Designing a minibinder against an Aspergillus serine/threonine protein kinase

How does a small protein grip a surface that mixes greasy side chains, charged groups and a strand backbone? Burying the greasy parts is favorable, but each polar group stripped of water needs a new partner. That is the problem at this site on an Aspergillus serine/threonine protein kinase.

The target sequence is: MRNKRQVWVSLHSRGALSLGSNRTQLGHAAFHWGILVSLKVSSGADCHAYDVTDNLLIDPNSRTNLNPHNGWRFRHNPNEDPERNPRILGMVMIGKVPNDVPYDDIEARLASLPLPDKDVQPVQNRVTWTMAAIGKLQEIGVAEMFDISDSWTMQRCLLIGGFEIRRRRRKR

Our 68-residue starting binder is: QSSPFKGMSREQIEKLFGFDYPVILFDAEGEFIEVDRDTRMEILKKLSLSELQGMSFLQLVKLYRARQ

Co-folded model of the target and the binder:
């Protein structure tokens, strides 16, 4: 009860895509977006990250790219550490997880969302998927019932996306 | 660095800042910075509109903290 899980939207650097004219042209898509579920008092790499990506996927044994056509996939990392991930620029809390909602339920609900479709209009990408993810989290009672209009949610990202940071590893 | 608040009125910025939950930022030094609603509202109240419209949110947080 005391160490309740919190839900965040996280923004991450995409390197050069997050800078200058690329940032202006791409808007919110200049950043990578994800959902984080963390304990209020973290013990390190115990944060759960949920997102979609079309990045290359390297087989650790053969070193080949298993995603040569940049297909979208859903990703769940149960061992994220935001304080040690140099790409994370910031996070906005959007809710708290009831004690009776396990991580597997959250994963199942988010994984059930359609992946972005590269061939449709209007554009679908990591941002549109994350908006749908917030809506799903609201439906299951783990995110607050705020208005998810593109304007309101997108404007909250303005709190984070004002900079590009080249980070050193965190030290104690 | 250009401000994400360029062209916004104080009322528009207030709507962005007014939600109850914290924002966490990581700066270039690797510092973890938690900015709760009260701090965001103090930033809005105490900084000029030209400062708000001319600086990134992280810069505004650092400016506010330096003046405390």
């Amino acid at each position: 009860m005391r160490n309740k899980r919190q839900v965040w939207v996280s923004l991450h650097s995409r390197g050069a895509l997050s800078l200058g004219s690329n940032r202006t042209q791409l808007g919110h898509a200049a950043f990578h977006w994800g959902i984080l579920v963390s304990l209020k008092v973290s013990s390190g790499a115990d944060c759960h990250a949920y997102d979609v990506t079309d990045n290359l996927l390297i087989d650790p044994n053969s070193r080949t790219n298993l995603n040569p056509h940049n297909g979208w996939r859903f990703r769940h990392n149960p061992n994220e550490d935001p304080e040690r991930n140099p790409r994370i620029l910031g996070m906005v809390m959007i809710g708290k997880v009831p004690n009776d909602v396990p991580y597997d339920d959250i994963e199942a609900r988010l994984a059930s969302l359609p992946l972005p479709d590269k061939d449709v209009q209007p554009v679908q990408n990591r941002v549109t998927w994350t908006m749908a993810a917030i809506g799903k989290l609201q439906e299951i009672g783990v995110a607050e019932m705020f208005d998810i209009s593109d304007s309101w949610t997108m404007q909250r990202c303005l709190l984070i996306g004002g900079f590009e940071i080249r980070r050193r590893r965190r030290k104690r | 660095q250009s401000s994400p608040f360029k062209g916004m009125s104080r009322e528009q910025i207030e709507k962005l800042f007014g939600f109850d939950y914290p924002v966490i930022l990581f700066d270039a030094e690797g510092e973890f910075i938690e900015v709760d609603r009260d701090t965001r509202m103090e930033i809005l109240k105490k900084l000029s509109l030209s400062e708000l419209q001319g600086m990134s949110f992280l810069q505004l947080v650092k400016l506010y903290r330096a003046r405390q």

All structures and binding effects here are computed, not measured. In the starting model, a binder strand hydrogen-bonds along the target's backbone from Leu89 to Met93, while other binder residues lean on the target helix carrying Leu159. Each candidate mutates the baseline, the best design so far. Mutated residues always belong to the binder, and the partners they touch to the target.

We begin with Phe19Leu/Pro22Leu, in the loop before the binder's strand. Phe19 rests on Val92, Arg156 and Leu159, while Pro22 touches Trp8 and Met93 and bonds to the Met93 backbone. The pair is predicted to diminish binding sharply. No reliable complex emerges, perhaps because both an aromatic ring and proline's rigidity are gone.

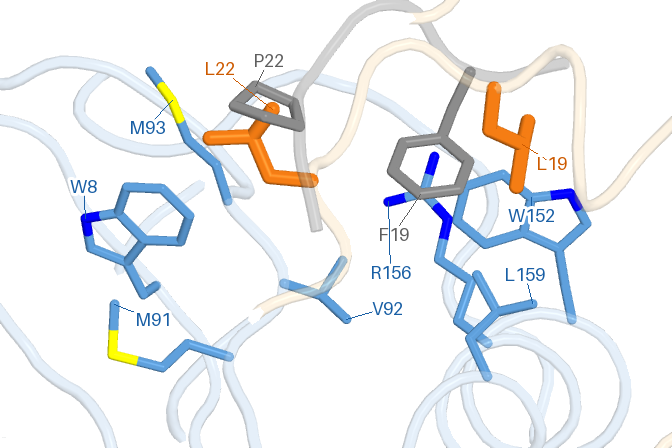
Phe19Leu/Pro22Leu on the baseline pose near Trp8, Met93 and Leu159, with old side chains gray, new ones orange and target residues blue. Here and below, any dashes link polar atoms that lie close in one sampled model; the description keeps to bonds found in a majority of the models.

Next comes Tyr21Gln/Ala28Pro, in the loops flanking that strand. Tyr21 lies across Met93, Ile94 and Gly95 and hydrogen-bonds to Glu144; Ala28 grazes Ile165 through Arg167. Predicted binding diminishes greatly, and the binder's placement becomes uncertain. Glutamine may cover too little surface, or proline may distort the loop.

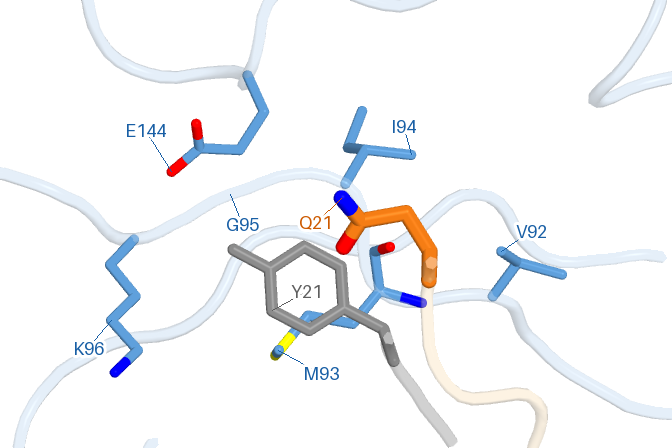
Tyr21Gln beside target Met93, Ile94 and Glu144.

In Phe17Val/Ile24Leu, the first helix's Phe17 brushes Leu159, and the strand's Ile24 sits against Trp8 and Met91. This candidate is predicted to diminish binding. Leu24 keeps the same partners, while Val17 has no steady one, so the missing ring may be responsible, although leucine's shape could contribute.

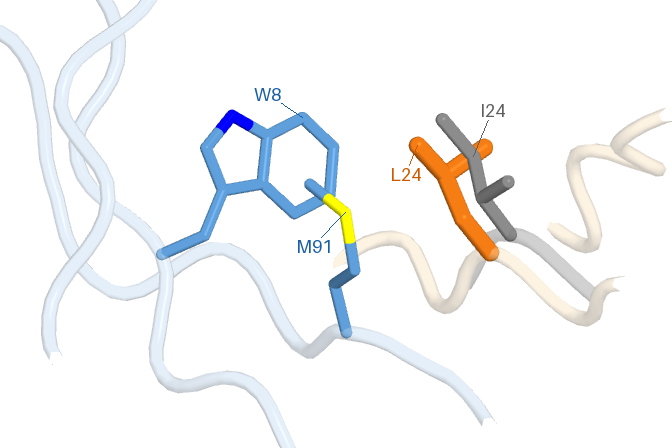
Ile24Leu against target Trp8 and Met91.

Gln1Leu/Gly30Trp changes a terminal residue that skims Gly162 through Glu164 and a second-strand glycine with no lasting contact. Binding is predicted to diminish severely, with no dependable docking. Lost contacts hardly explain this; the fold may need glycine's small size or flexibility.

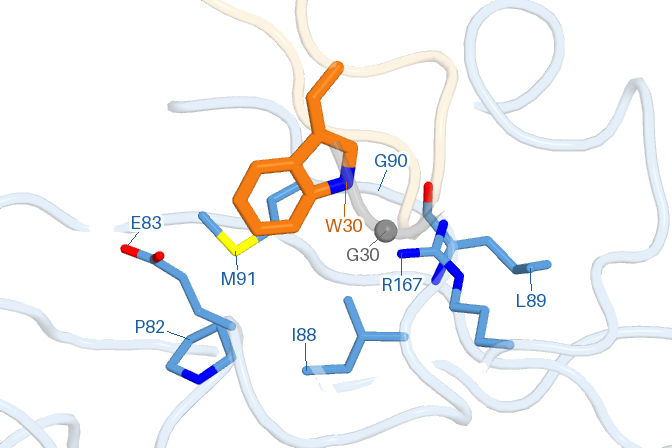
Gly30Trp on the baseline pose near target Ile88, Leu89 and Arg167.

Pro4Ala/Gly30Glu replaces the same glycine, along with a loop proline that lightly touches Leu158. Modelled binding diminishes steeply, and no clear complex forms. Two very different replacements now cast suspicion on changing Gly30, though neither is tested alone.

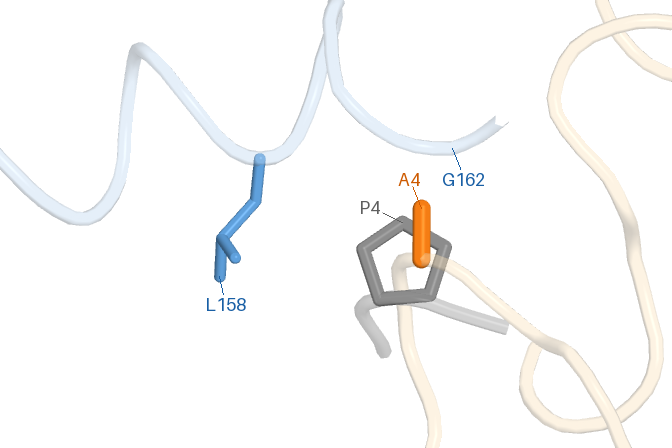
Pro4Ala on the baseline pose beside target Leu158 and Gly162.

Now consider Leu16Lys/Leu58Met. Leu16, in the first helix, leans on Gln155, while Leu58, in the fourth, has no steady partner. The mutations are predicted to diminish binding greatly. The binder cannot be placed with confidence, possibly because lysine puts a charge where leucine was sheltered.

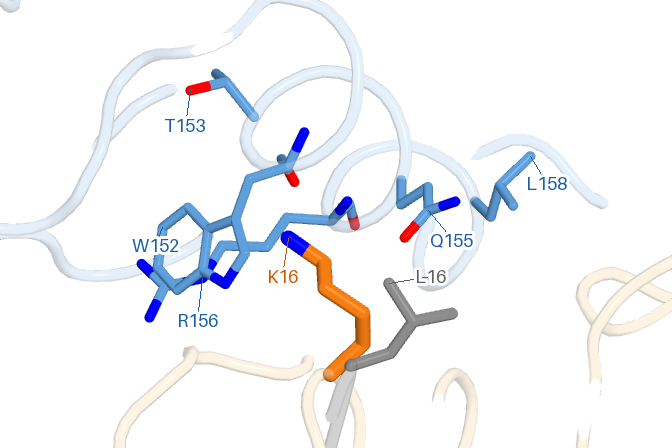
Leu16Lys on the baseline pose near target Trp152, Gln155 and Arg156.

Gln1Val/Leu25Phe alters the lightly engaged terminus and a strand leucine resting on Ile160. Here predicted binding diminishes. Val1 makes no consistent contact, while Phe25 reaches both Leu159 and Ile160. Touching more need not mean fitting better, and the ring may crowd this spot.

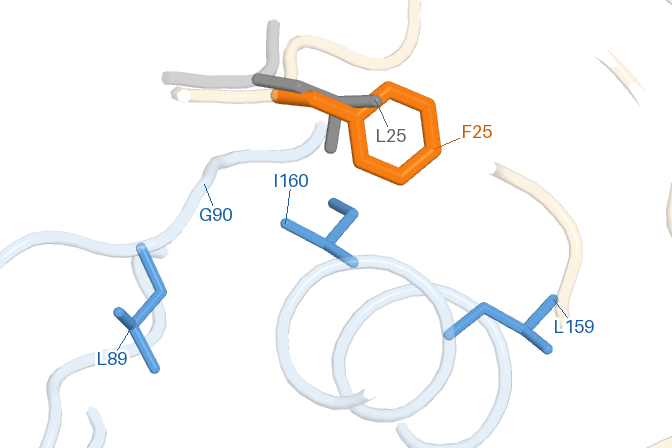
Leu25Phe beside target Leu159 and Ile160.

With Tyr21Glu/Phe26Tyr, we change the tyrosine bonded to Glu144 and a strand phenylalanine nestled among Pro82, Glu83, Ile88 and Gly90. Computed binding is greatly diminished, and the binding geometry is unresolved. Glutamate could repel Glu144, and the added hydroxyl could be costly to bury.

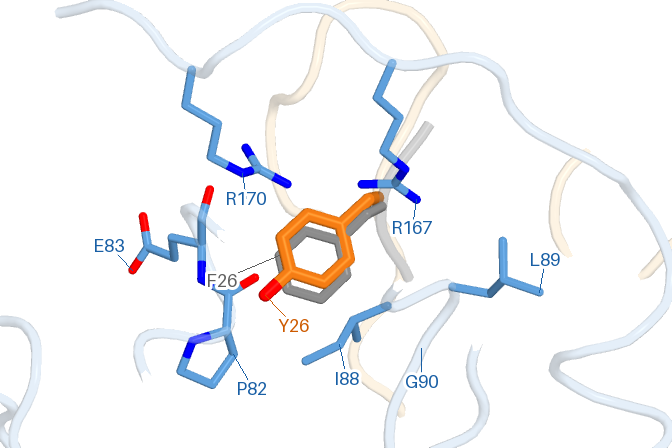
Phe26Tyr on the baseline pose among target Pro82, Glu83 and Ile88.

Tyr21Leu/Ile24Phe removes the ring lying over Met93 and Ile94 and adds one where isoleucine meets Trp8 and Met91. This is predicted to diminish binding sharply. No trustworthy arrangement appears; leucine cannot make tyrosine's hydrogen bond, and phenylalanine may be too bulky.

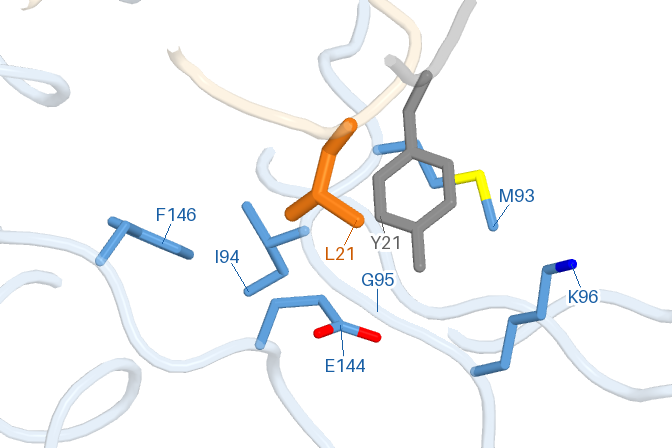
Tyr21Leu near target Met93, Ile94 and Glu144.

Ser2Trp/Ile24Lys replaces that same isoleucine and a loop serine that grazes Gly162. The pair is predicted to boost binding and becomes the baseline. The binder shifts, Trp2 settles on Arg23, and binder Ser56 leaves Gly162. Lys24 retains Trp8, Met91 and its backbone bond, plausibly using its hydrocarbon stem for packing. The new indole may supply the gain, but the mutations are not separated.

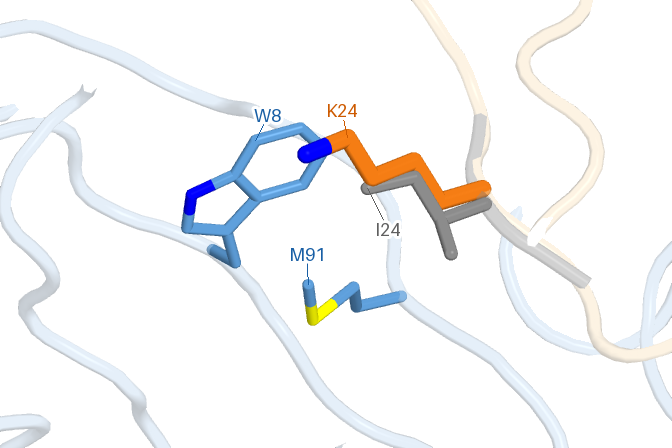
Ile24Lys against target Trp8 and Met91.

Tyr21Phe removes just the hydroxyl from the ring bonded to Glu144. The model predicts diminished binding. Phe21 still touches Met93, Ile94 and Glu144, and trades Gly95 for Phe146, but the hydrogen bond is gone. That suggests the hydroxyl itself is useful.

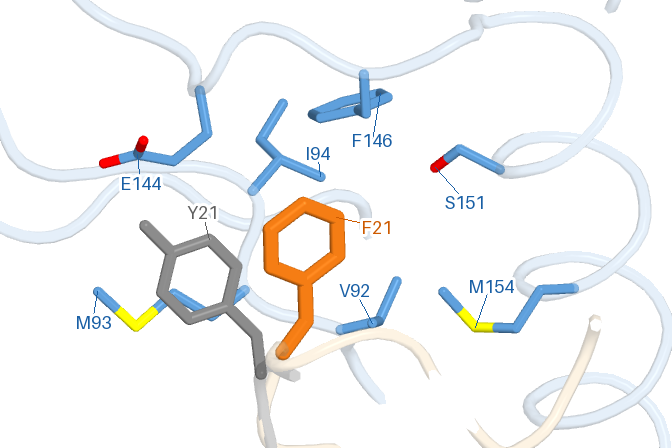
Tyr21Phe among target Ile94, Glu144 and Phe146.

Take Phe19Trp/Lys24Val. Phe19 currently contacts Val92 and Arg156, and Lys24 lies on Trp8 and Met91. Together they boost predicted binding, so both carry forward. In a shifted pose, Trp19 meets Val92, Ile94, Phe146 and Met154 and hydrogen-bonds to the Met93 backbone, while Val24 keeps lysine's partners. Indole offers a donor that phenylalanine lacks, and valine favors strands, so either could help.

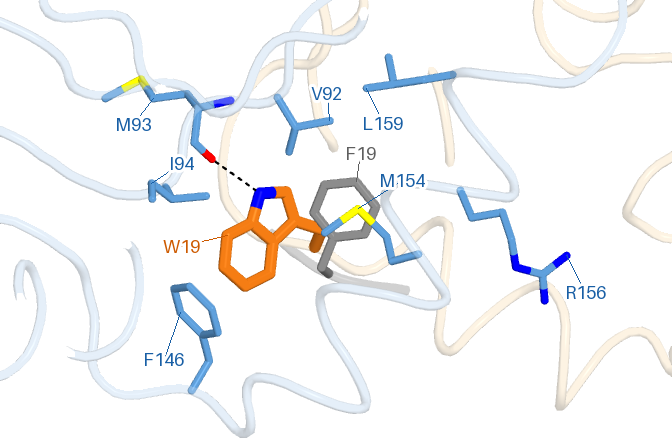
Phe19Trp among target Val92, Met93, Ile94 and Phe146.

In Met8Trp/Phe26Leu, the loop's Met8 just reaches Cys157, while Phe26 contacts Pro82, Glu83, Ile88 through Gly90, and Arg166. Binding is predicted to diminish heavily. Trp8 now presses on Cys157, but Leu26 holds only Leu89, with its backbone bond intact. Emptying the ring's pocket is the likely cost.

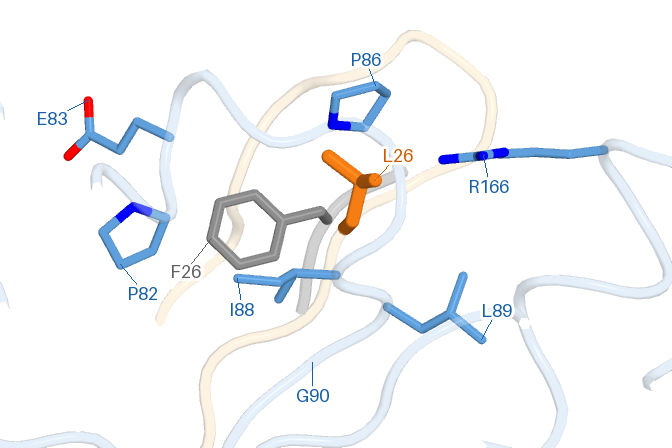
Phe26Leu near target Pro82, Ile88, Leu89 and Arg166.

Phe32Lys changes a second-strand ring lying against Glu83. This single mutation is predicted to boost binding and joins the baseline. Lys32 keeps the contact and adds a salt bridge, probably a better match for a carboxylate. The binder also shifts, bringing its Trp2, Pro4 and Phe5 onto target Gly162, Leu158 and Leu159, respectively.

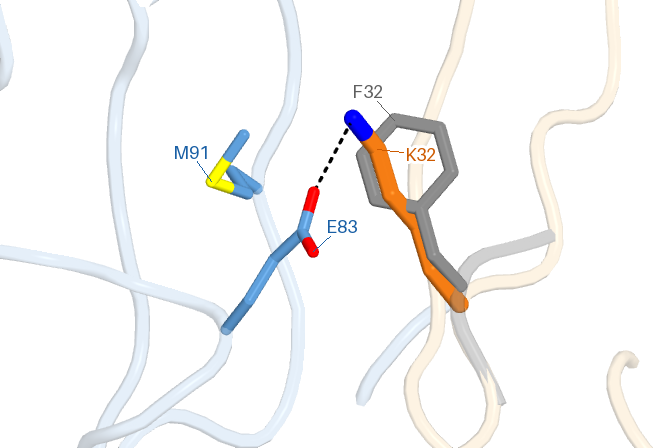
Phe32Lys beside target Glu83 and Met91.

Ala28Lys/Glu29Trp alters the loop between the strands. Ala28 now hydrogen-bonds through its backbone to Glu164 and Arg167; Glu29 forms a salt bridge with Arg167 but sits near the like-charged Glu164. Predicted binding is essentially unchanged, and the baseline stays. Lys28 preserves the backbone bonds, and Trp29 lies against Arg167, perhaps compensating for the lost bridge.

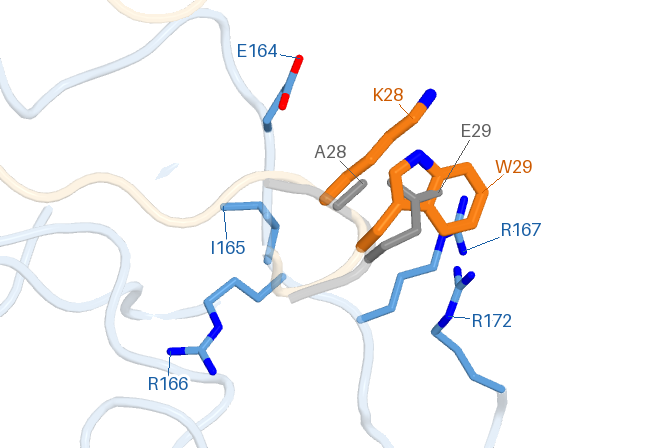
Ala28Lys/Glu29Trp beside target Glu164 and Arg167.

Turn to Leu16Ile/Phe57Asn. Leu16 contacts Gln155 and Arg156, bonding to the latter through its backbone, and the fourth helix's Phe57 covers Leu159. These mutations are predicted to diminish binding severely. The binder moves, Ile16 disengages, and Asn57 only brushes Arg23 and Gly161. Both changes plausibly loosen the grip on the target helix.

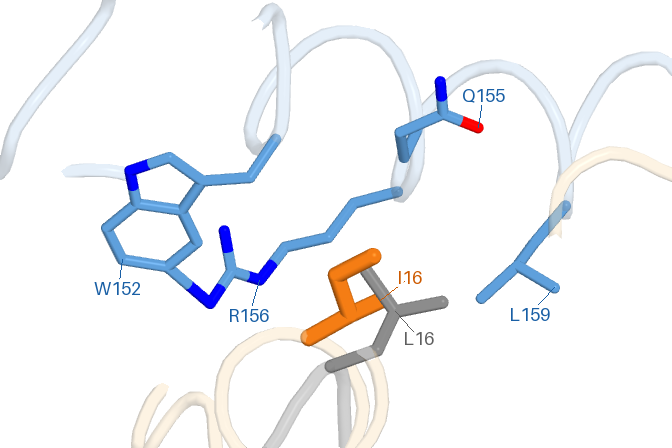
Leu16Ile near target Gln155, Arg156 and Leu159.

Glu29Ser removes the charge lying between Arg167 and Glu164. Modelled binding holds about level, so we keep the baseline. Ser29 has no persistent partner, suggesting that glutamate's attraction and repulsion roughly cancel.

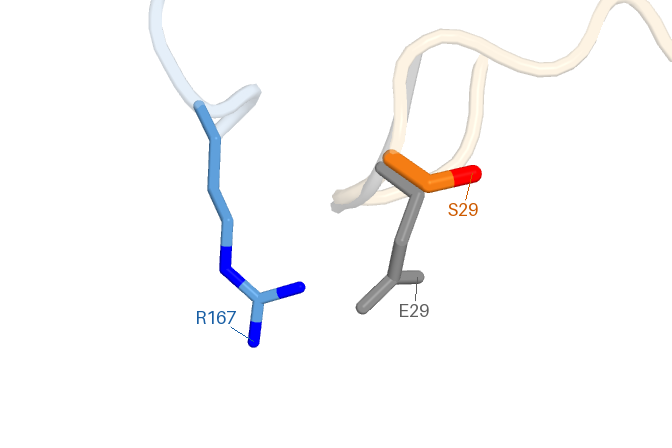
Glu29Ser beside target Arg167.

Val23Glu changes a strand residue in light contact with Met91, Val92, Leu159 and Ile160. It is predicted to diminish binding drastically, leaving no convincing complex. Those neighbors are all nonpolar, so a carboxylate would probably lose water without finding a partner.

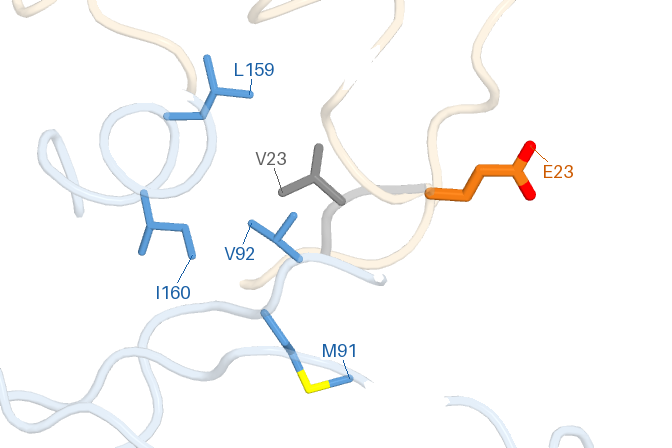
Val23Glu on the baseline pose among target Met91, Val92, Leu159 and Ile160.

The best design overall carries Ser2Trp/Phe19Trp/Ile24Val/Phe32Lys, a combination predicted to boost binding greatly over the start.

Its sequence is: QWSPFKGMSREQIEKLFGWDYPVVLFDAEGEKIEVDRDTRMEILKKLSLSELQGMSFLQLVKLYRARQ

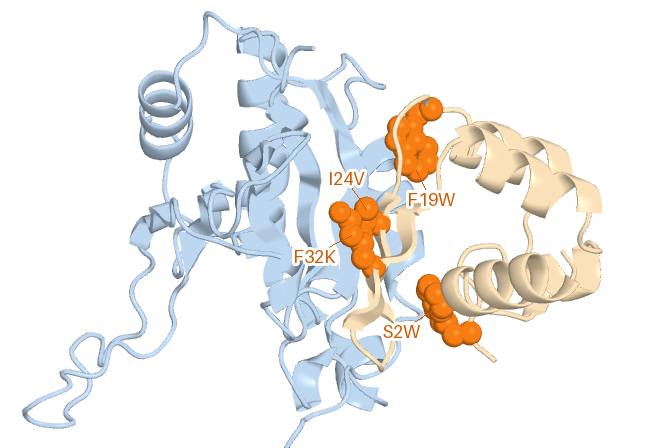
The final complex, with the target pale blue, the binder pale orange and the mutated side chains as orange spheres.

So what does this target want? The predictions favor backbone pairing from binder Pro22, Val24 and Phe26 to target Met93, Met91 and Leu89, surrounded by well-fitted aromatics. On the binder, that means Phe26 in the pocket by target Pro82 and Ile88, Tyr21 offering its hydroxyl to target Glu144, and Trp19 bonding to the target backbone. They also favor nonpolar cover for the target helix from binder Trp2, Phe5, Leu16 and Phe57, and a positive charge at binder position 32 facing target Glu83.

Binder position 29 looks tolerant, and position 28 accepts lysine. The predictions argue against a negative charge at position 23 and against losing the Tyr21 hydroxyl. More tentatively, since these mutations come in pairs, they discourage replacing the binder's Gly30 or Leu16, or giving up its rings at positions 19, 26 and 57.